A nanobody against a putative quinol monooxygenase

The starting design was a nanobody modelled against a largely helical patch of a putative quinol monooxygenase from Cyanophyceae. Every structure and binding effect here was computed, not measured.

The target, possibly one domain of the protein: MSQQSLFVFACITPKSEHFEDALSAVESIIERTRAEAGCQNFSLYQALDRSCFYLFEEWITQEALNTHYEKPYTKAIFEKYKTWLACPPEIRKMNAVKG

The starting nanobody, numbered sequentially along its chain: EVQLVESGGGLVQTGDSLRLSCAASGSTDGIVVMAWFRQAPGKQRELVARVLSTGNTYYADFAKVRFTISRDTAKQTVYLQMSSLRPEDTAVYYCAVYKDLERYWGQGTQVTVSS

The predicted pose of the binder on its target:
């Protein structure tokens, strides 16, 4: 059985004209995402130079993360991102080193 | 389905203050992000400030010292208090809200700062 959460780091690089659109879309779903079963952390950070923004997430299981990706509001964001982003999202799954 | 009405713009002198207001009406449930943008002649529209339903704020660098964004959630109204205005602040100021991944714009209010 798993002894630790699944962590996710995402780097989102919007086209400059869509930075606020892409960022505001995530801001709009923060509370709903944090209320999902299995969401332990969903935190949004912006690069100081506004070149990109970052998500740091913690999910109790892979299944919780999969469920998040299937939410209509998450799917809708990924559809918008096809035209808003300069490159595909960079998504890294991680385990905590200390536990 | 969301209507935005800006007010408070006008002609002022360098050093003056103005307070912009934007009232949202219609289907306003679920508005999390409210923002002010501006567009100077010959420039692209740029973010001035935004405020979330939680109260968290963000300011563009040019605004963070001289401008203050706030919102009244009960009235679904967002404000921009602008102080120490400069000629480079001359622009059409637009209110924006985000609801359900859609951004709604107001018609804009002109702010003109004379030297």

The binder's framework residues F37 and L47 rested on target E20, and V32 of CDR1 on target S28. CDR2 reached target L23, E27, Q46 and R50. CDR3 touched target S24, A25, A76 and I77 and made salt bridges to D21 and K80. Both chains had an R50, and the two lay close together. Each mutant was compared with the incumbent, the best design so far.

Carrying Y98->R in CDR3, the binder was predicted to interact far more weakly than the incumbent. The tyrosine had rested against target S24. Arginine might seem suited to a helix bearing acidic residues, but the mutant had no reliable placement, suggesting that charge could not replace the flat ring.

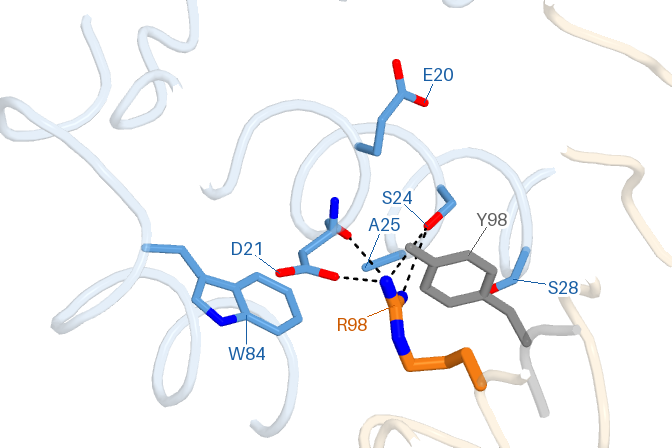
Y98->R near target E20, D21, S24 and S28, with the old side chain gray, the new one orange and target residues blue. Dashes in these pictures mark polar contacts in a single prediction; the text follows the consensus of the predictions, so the two can differ.

In the Y98->T variant, predicted recognition of the target was much poorer. Threonine kept a hydroxyl but offered little surface to lay against target S24, which may be why no dependable binding mode emerged.

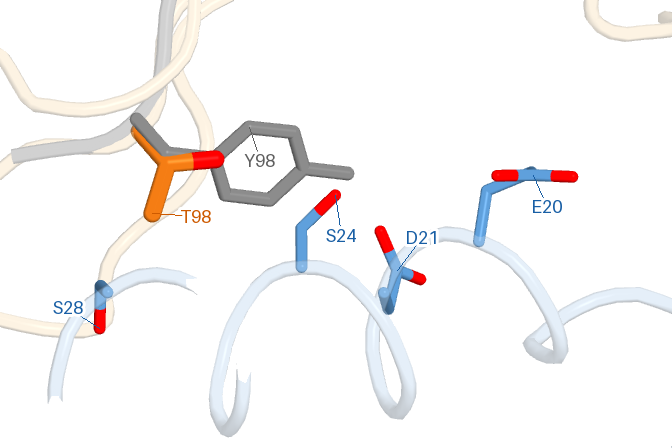
Y98->T near target E20, D21, S24 and S28.

R103->H, also in CDR3, was computed to be strongly unfavorable. The arginine had formed a salt bridge with target D21. Histidine is shorter and mostly neutral, so it probably could not maintain that pairing, and the complex became uncertain.

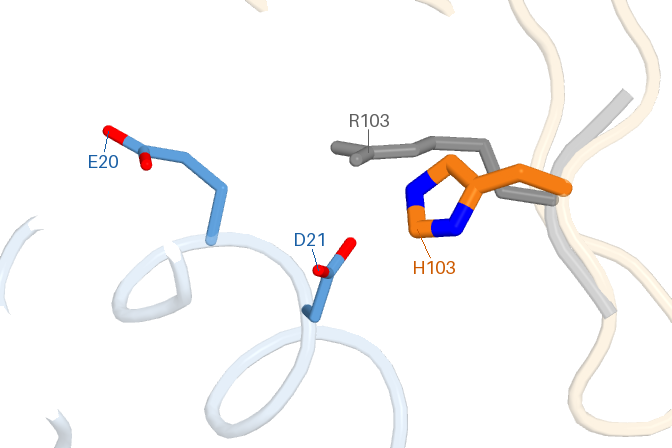
R103->H near target E20 and D21.

The predicted effect of Y98->N on binding was sharply negative, again without a trustworthy pose. An amide had done no better than a charge or a small alcohol at replacing the contact with target S24, pointing to the tyrosine's broad ring as the useful feature.

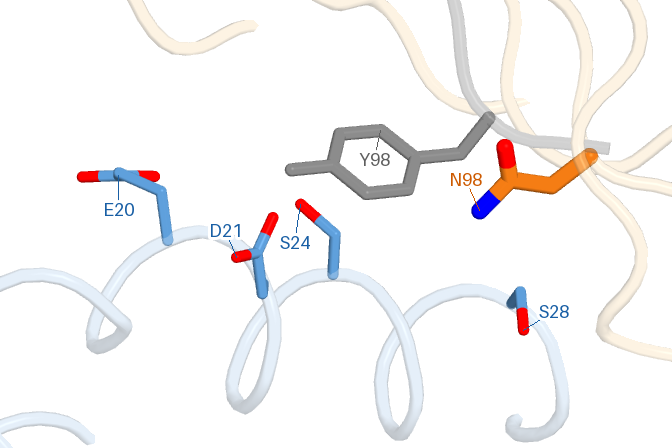
Y98->N near target E20, D21, S24 and S28.

With T54->Y in CDR2, predicted binding went down relative to the incumbent. The threonine had only grazed target E31. The mutant could not be placed with confidence, and so slight an original contact did little to explain why.

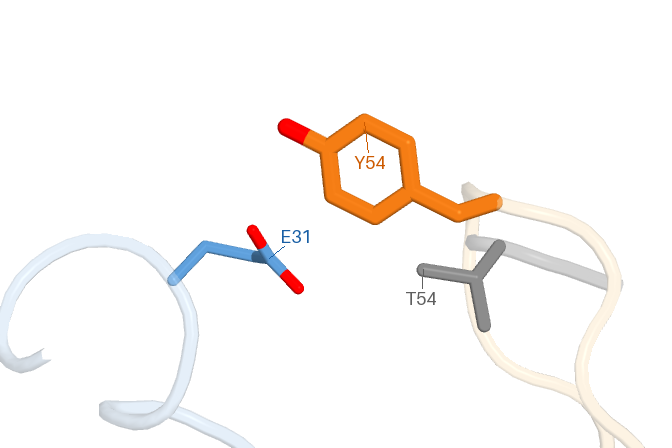
T54->Y near target E31.

When Y58->S was introduced into CDR2, modelled binding weakened. The tyrosine had leaned on target Q46 and hydrogen-bonded to both Q46 and the target's R50. Serine presumably held its hydroxyl too far back to reach them, and the docking became unreliable.

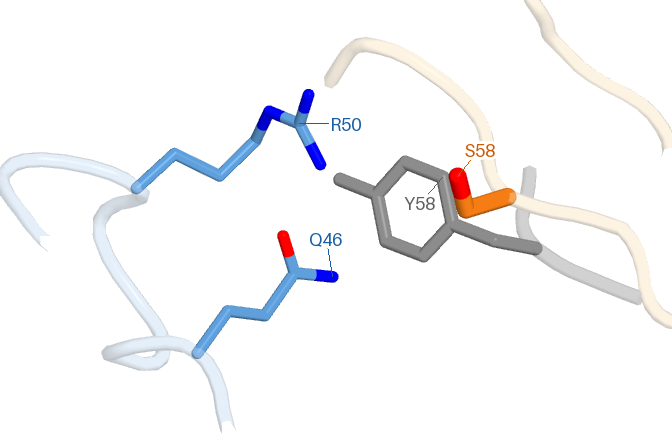
Y58->S near target Q46 and R50.

Carrying L52->R in CDR2, the binder was expected to engage the target far more weakly. Leucine had lain against target E27. Although arginine could in principle pair with that glutamate, no convincing arrangement appeared, perhaps because the spot needed leucine's shape.

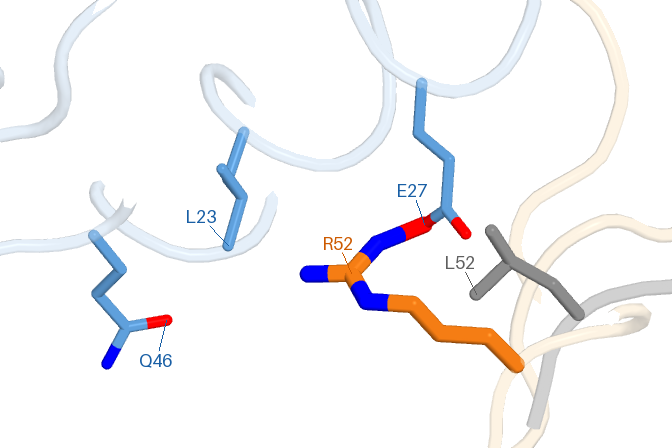
L52->R near target L23, E27 and Q46.

In the L52->I variant, computed recognition was poorer, and the pose was again doubtful. Isoleucine matches leucine in size and nonpolar character but branches nearer the backbone. Its smaller penalty suggested that greasiness helped beside target E27 but that shape mattered too.

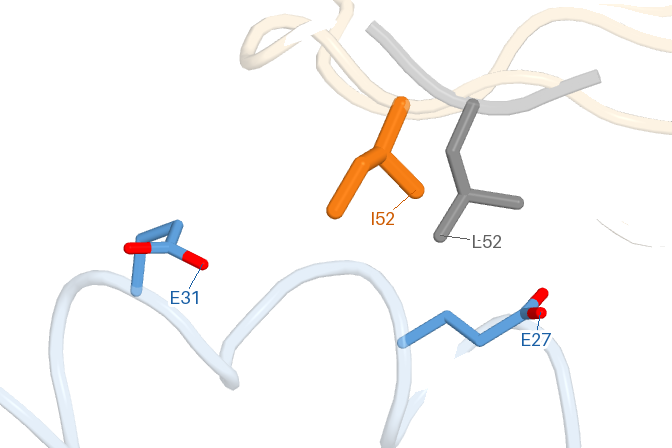
L52->I near target E27 and E31.

L101->F in CDR3 was predicted to be highly unfavorable. The leucine had nestled among target A25, A76 and I77, a nonpolar patch spanning neighboring helices. The mutant found no settled position, so a larger, rigid ring may have fitted poorly there.

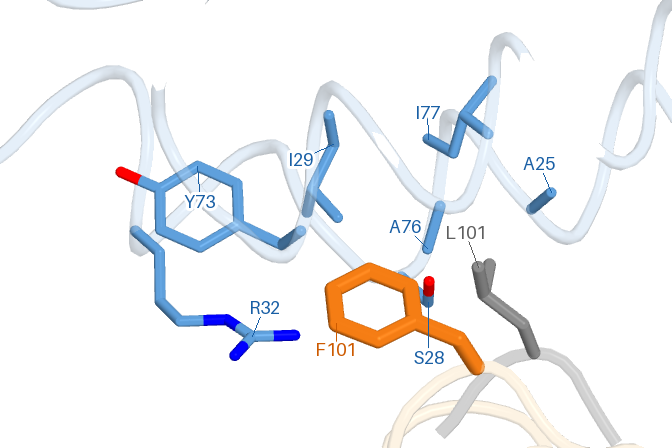
L101->F near target A25, I29, Y73, A76 and I77.

The computed effect of V33->I in CDR1 was strongly favorable, and this mutant became the incumbent. Valine had only brushed target S24, E27 and S28, whereas isoleucine sat firmly against E20, L23 and S24. The whole binder shifted: V32 moved from target S28 to S24 and E27, and L47 from target E20 to the target's R50. The binder's R50 left target L23, and its salt bridge now went to E20 instead of E27. One extra carbon apparently let the nanobody seat better, although the gain could have come from anywhere in the rearranged interface.

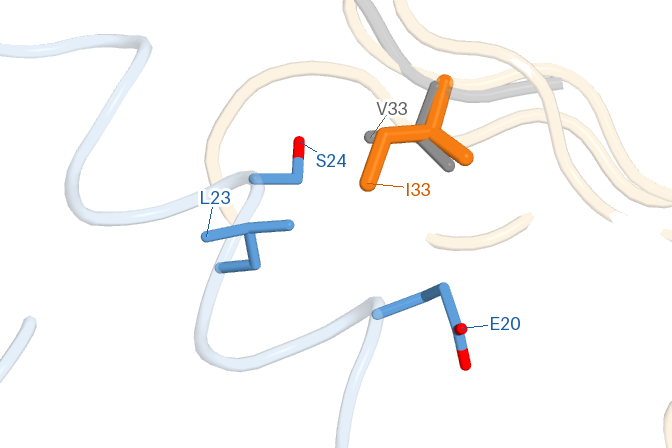
V33->I near target E20, L23 and S24, with the old binder laid onto the new pose.

With R50->T in the binder's CDR2, predicted binding fell far below that of the new incumbent. The arginine had lain along target E20, formed a salt bridge with it and hydrogen-bonded to target Q46. Threonine kept only the packing against E20. Hydrogen bonds from binder N56 to target Q46, and from the binder's D100 backbone to target S28, also disappeared. The arginine's polar links evidently outweighed any repulsion from the target's R50.

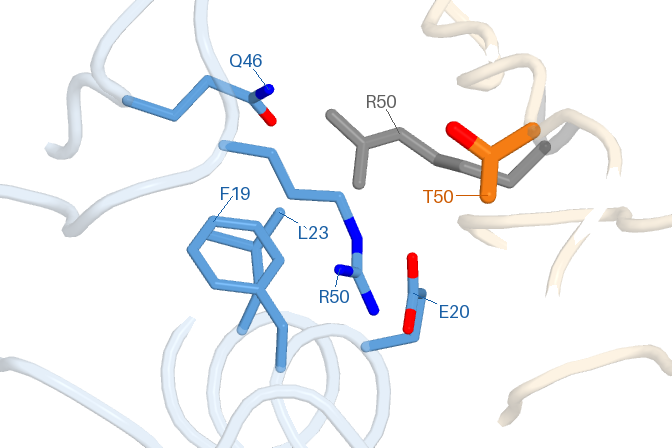
Binder R50->T near target E20, L23, Q46 and R50.

When R50->D was introduced instead, modelled binding weakened greatly. Aspartate did form a salt bridge with the target's R50, but it also put negative charge beside target E20. Binder Y98 gained contact with target S24, while L47, N56 and Y58 each lost an interaction. Pairing with E20 seemed worth more than pairing with the opposing arginine.

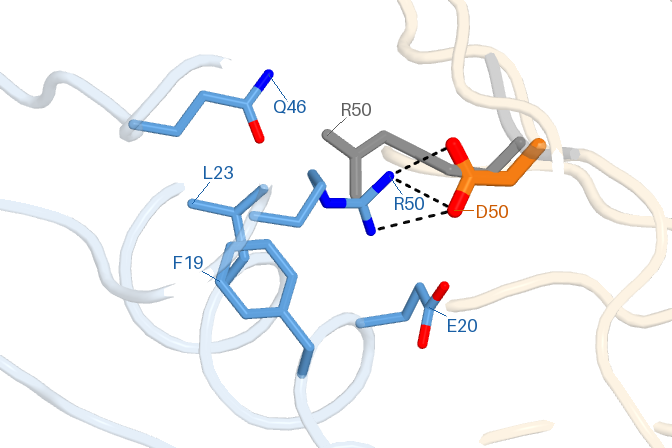
Binder R50->D near target E20, L23, Q46 and R50.

Carrying Y58->Q, the binder had a much weaker predicted interaction. In the shifted pose, the tyrosine had rested on the target loop at D49 and R50. Glutamine can hydrogen-bond but, like serine earlier, gave no credible complex, which suggested a need for the aromatic surface.

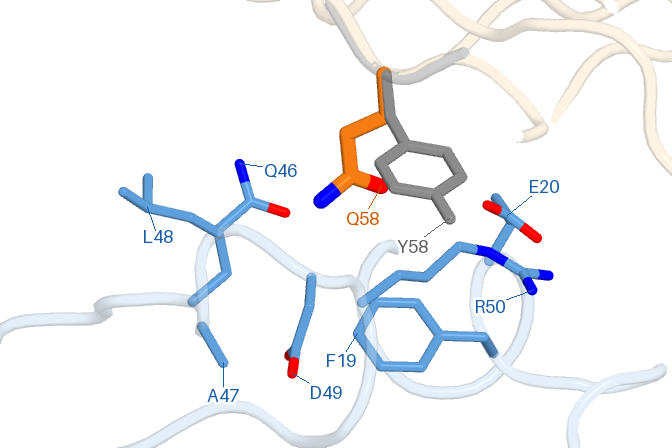
Y58->Q near target Q46, D49 and R50, with the variant laid onto the earlier design's pose.

In the D100->F variant, a change in CDR3, predicted recognition was better, and it took over as incumbent. Aspartate had contributed only a backbone hydrogen bond to target S28. Phenylalanine kept that, added backbone hydrogen bonds to S24 and A25, and laid its ring against A25, S28, I29, Y73 and I77. Elsewhere, binder S53 gained a hydrogen bond to target E27, and Y98 gained contact with target S24. The ring probably filled a largely nonpolar hollow between helices that a carboxylate could not use.

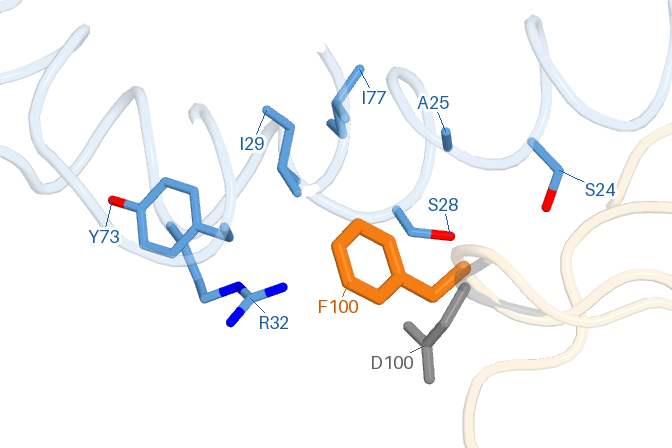
D100->F near target S24, A25, S28, I29, Y73 and I77.

L101->S was computed to be very unfavorable. Leucine by then touched target A25, A76, I77, K80 and W84, while serine merely skimmed the area. Binder R103 gained packing against target D21, but the neighboring F100 lost target A25 and I29, and S53 lost its bond to E27. Taken with the phenylalanine mutant, this implied that position 101 needed a medium-sized aliphatic side chain, perhaps partly to support F100.

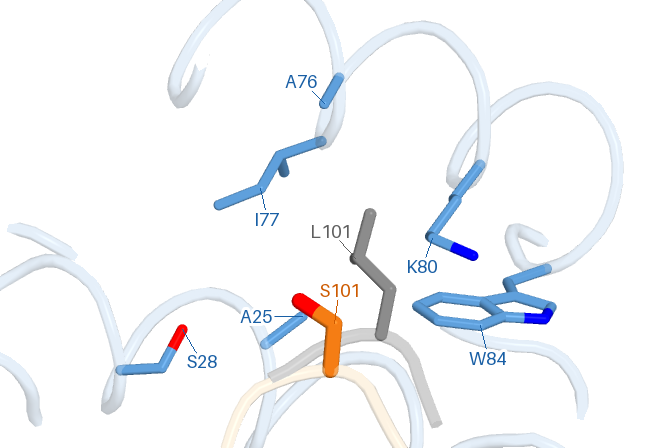
L101->S near target A25, A76, I77, K80 and W84.

The predicted effect of R50->Y on the binder was a large loss. Tyrosine retained the packing with target E20 and the hydrogen bond to Q46, and even reached L23, but it could not form the salt bridge. Binder S53, Y58 and F100 also lost interactions. Every replacement here had given up the positive charge facing E20, making that the likeliest common cause.

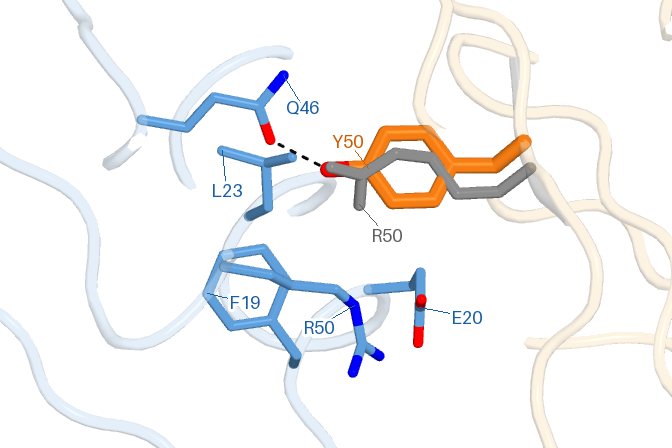
Binder R50->Y near target E20, L23, Q46 and R50.

With Y98->P, expected binding dropped steeply. The tyrosine had spanned target E20, D21 and S24. Proline still touched E20 and S24 and made a backbone hydrogen bond to S24, but missed D21. The like-charged R50 pair separated and binder R103 packed closer to target D21, yet binder V32 and S53 lost contacts. Once more, the broad ring appeared hard to replace.

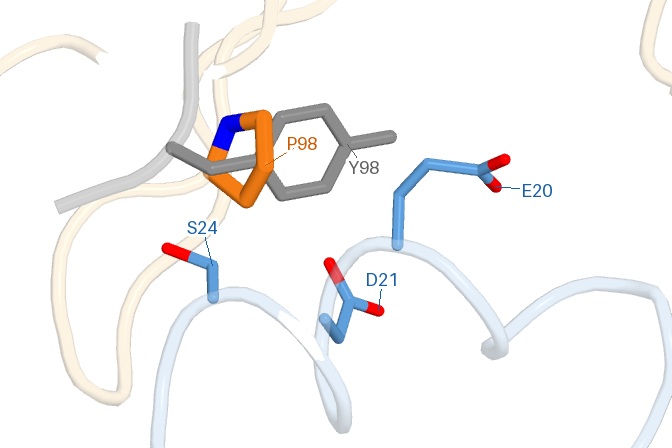
Y98->P near target E20, D21 and S24.

When E102->T was introduced into CDR3, predicted binding improved, and the mutation was carried forward. The glutamate's original salt bridge to target K80 was already gone, and neither it nor threonine touched the target consistently. The binder's R50 no longer crowded the target's R50, which may have helped, but the contacts did not really explain the gain.

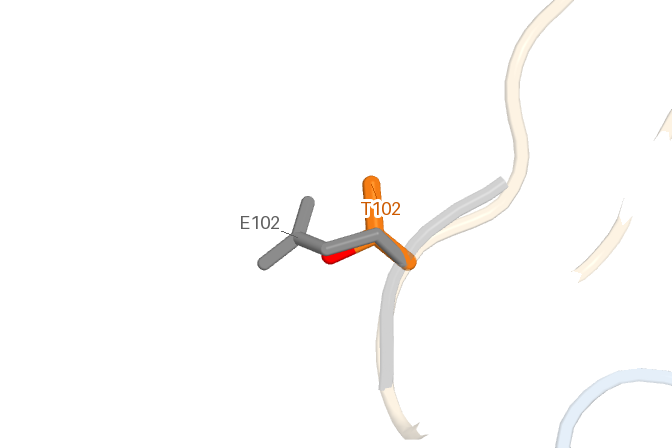
E102->T, with no target residue close enough to be drawn.

Carrying the reversion F100->D, the binder was predicted to interact more weakly than the incumbent. Aspartate kept backbone hydrogen bonds to target A25 and S28 but lost the one to S24, along with all the ring's packing. Binder S53 let go of target E27, and the like-charged arginines drew together again. This supported the value of the ring with T102 present as well.

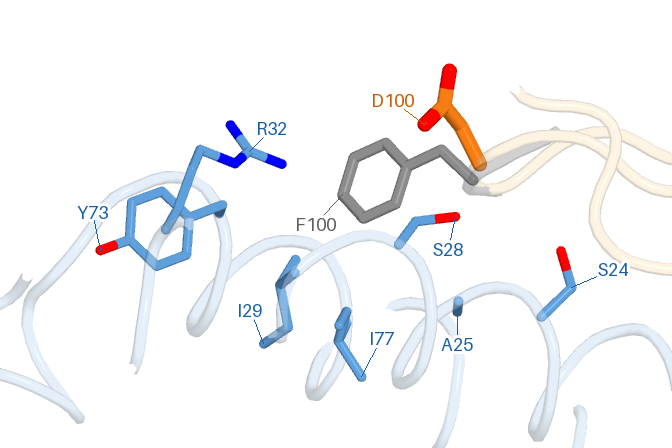
F100->D near target S24, A25, S28, I29, Y73 and I77.

The best design overall was V33->I + D100->F + E102->T, with a confidently modelled interface and far better predicted binding than the start.

Its sequence: EVQLVESGGGLVQTGDSLRLSCAASGSTDGIVIMAWFRQAPGKQRELVARVLSTGNTYYADFAKVRFTISRDTAKQTVYLQMSSLRPEDTAVYYCAVYKFLTRYWGQGTQVTVSS

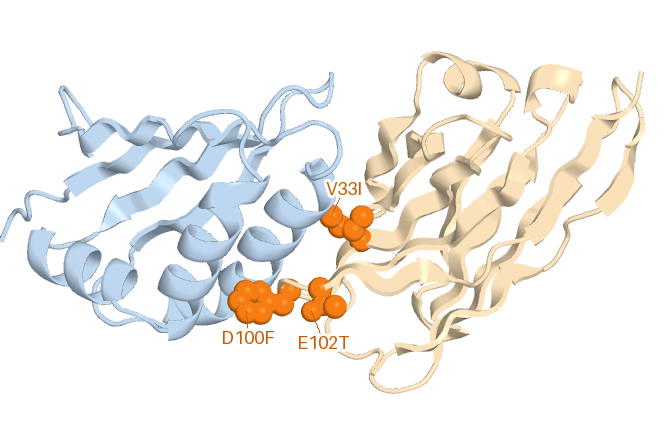
The final complex, with the target pale blue, the binder pale orange and side chains that differ from the start as orange spheres.

For this target, the predictions favored well-fitted nonpolar side chains on the helices: binder I33 against target E20, L23 and S24, F100 toward I29, Y73 and I77, and L101 toward A76, I77 and W84. They favored tyrosines at binder positions 98 and 58, covering the helix at E20 to S24 and the loop at D49 and R50. They also favored arginines at binder positions 50 and 103, paired with target E20 and D21, and threonine over glutamate at 102, for unclear reasons.

The predictions argued against removing either arginine, trading either tyrosine for a nonaromatic residue, putting aspartate at 100, or making 101 much larger or smaller. In the starting pose, they also preferred leucine at 52 and disfavored tyrosine at 54.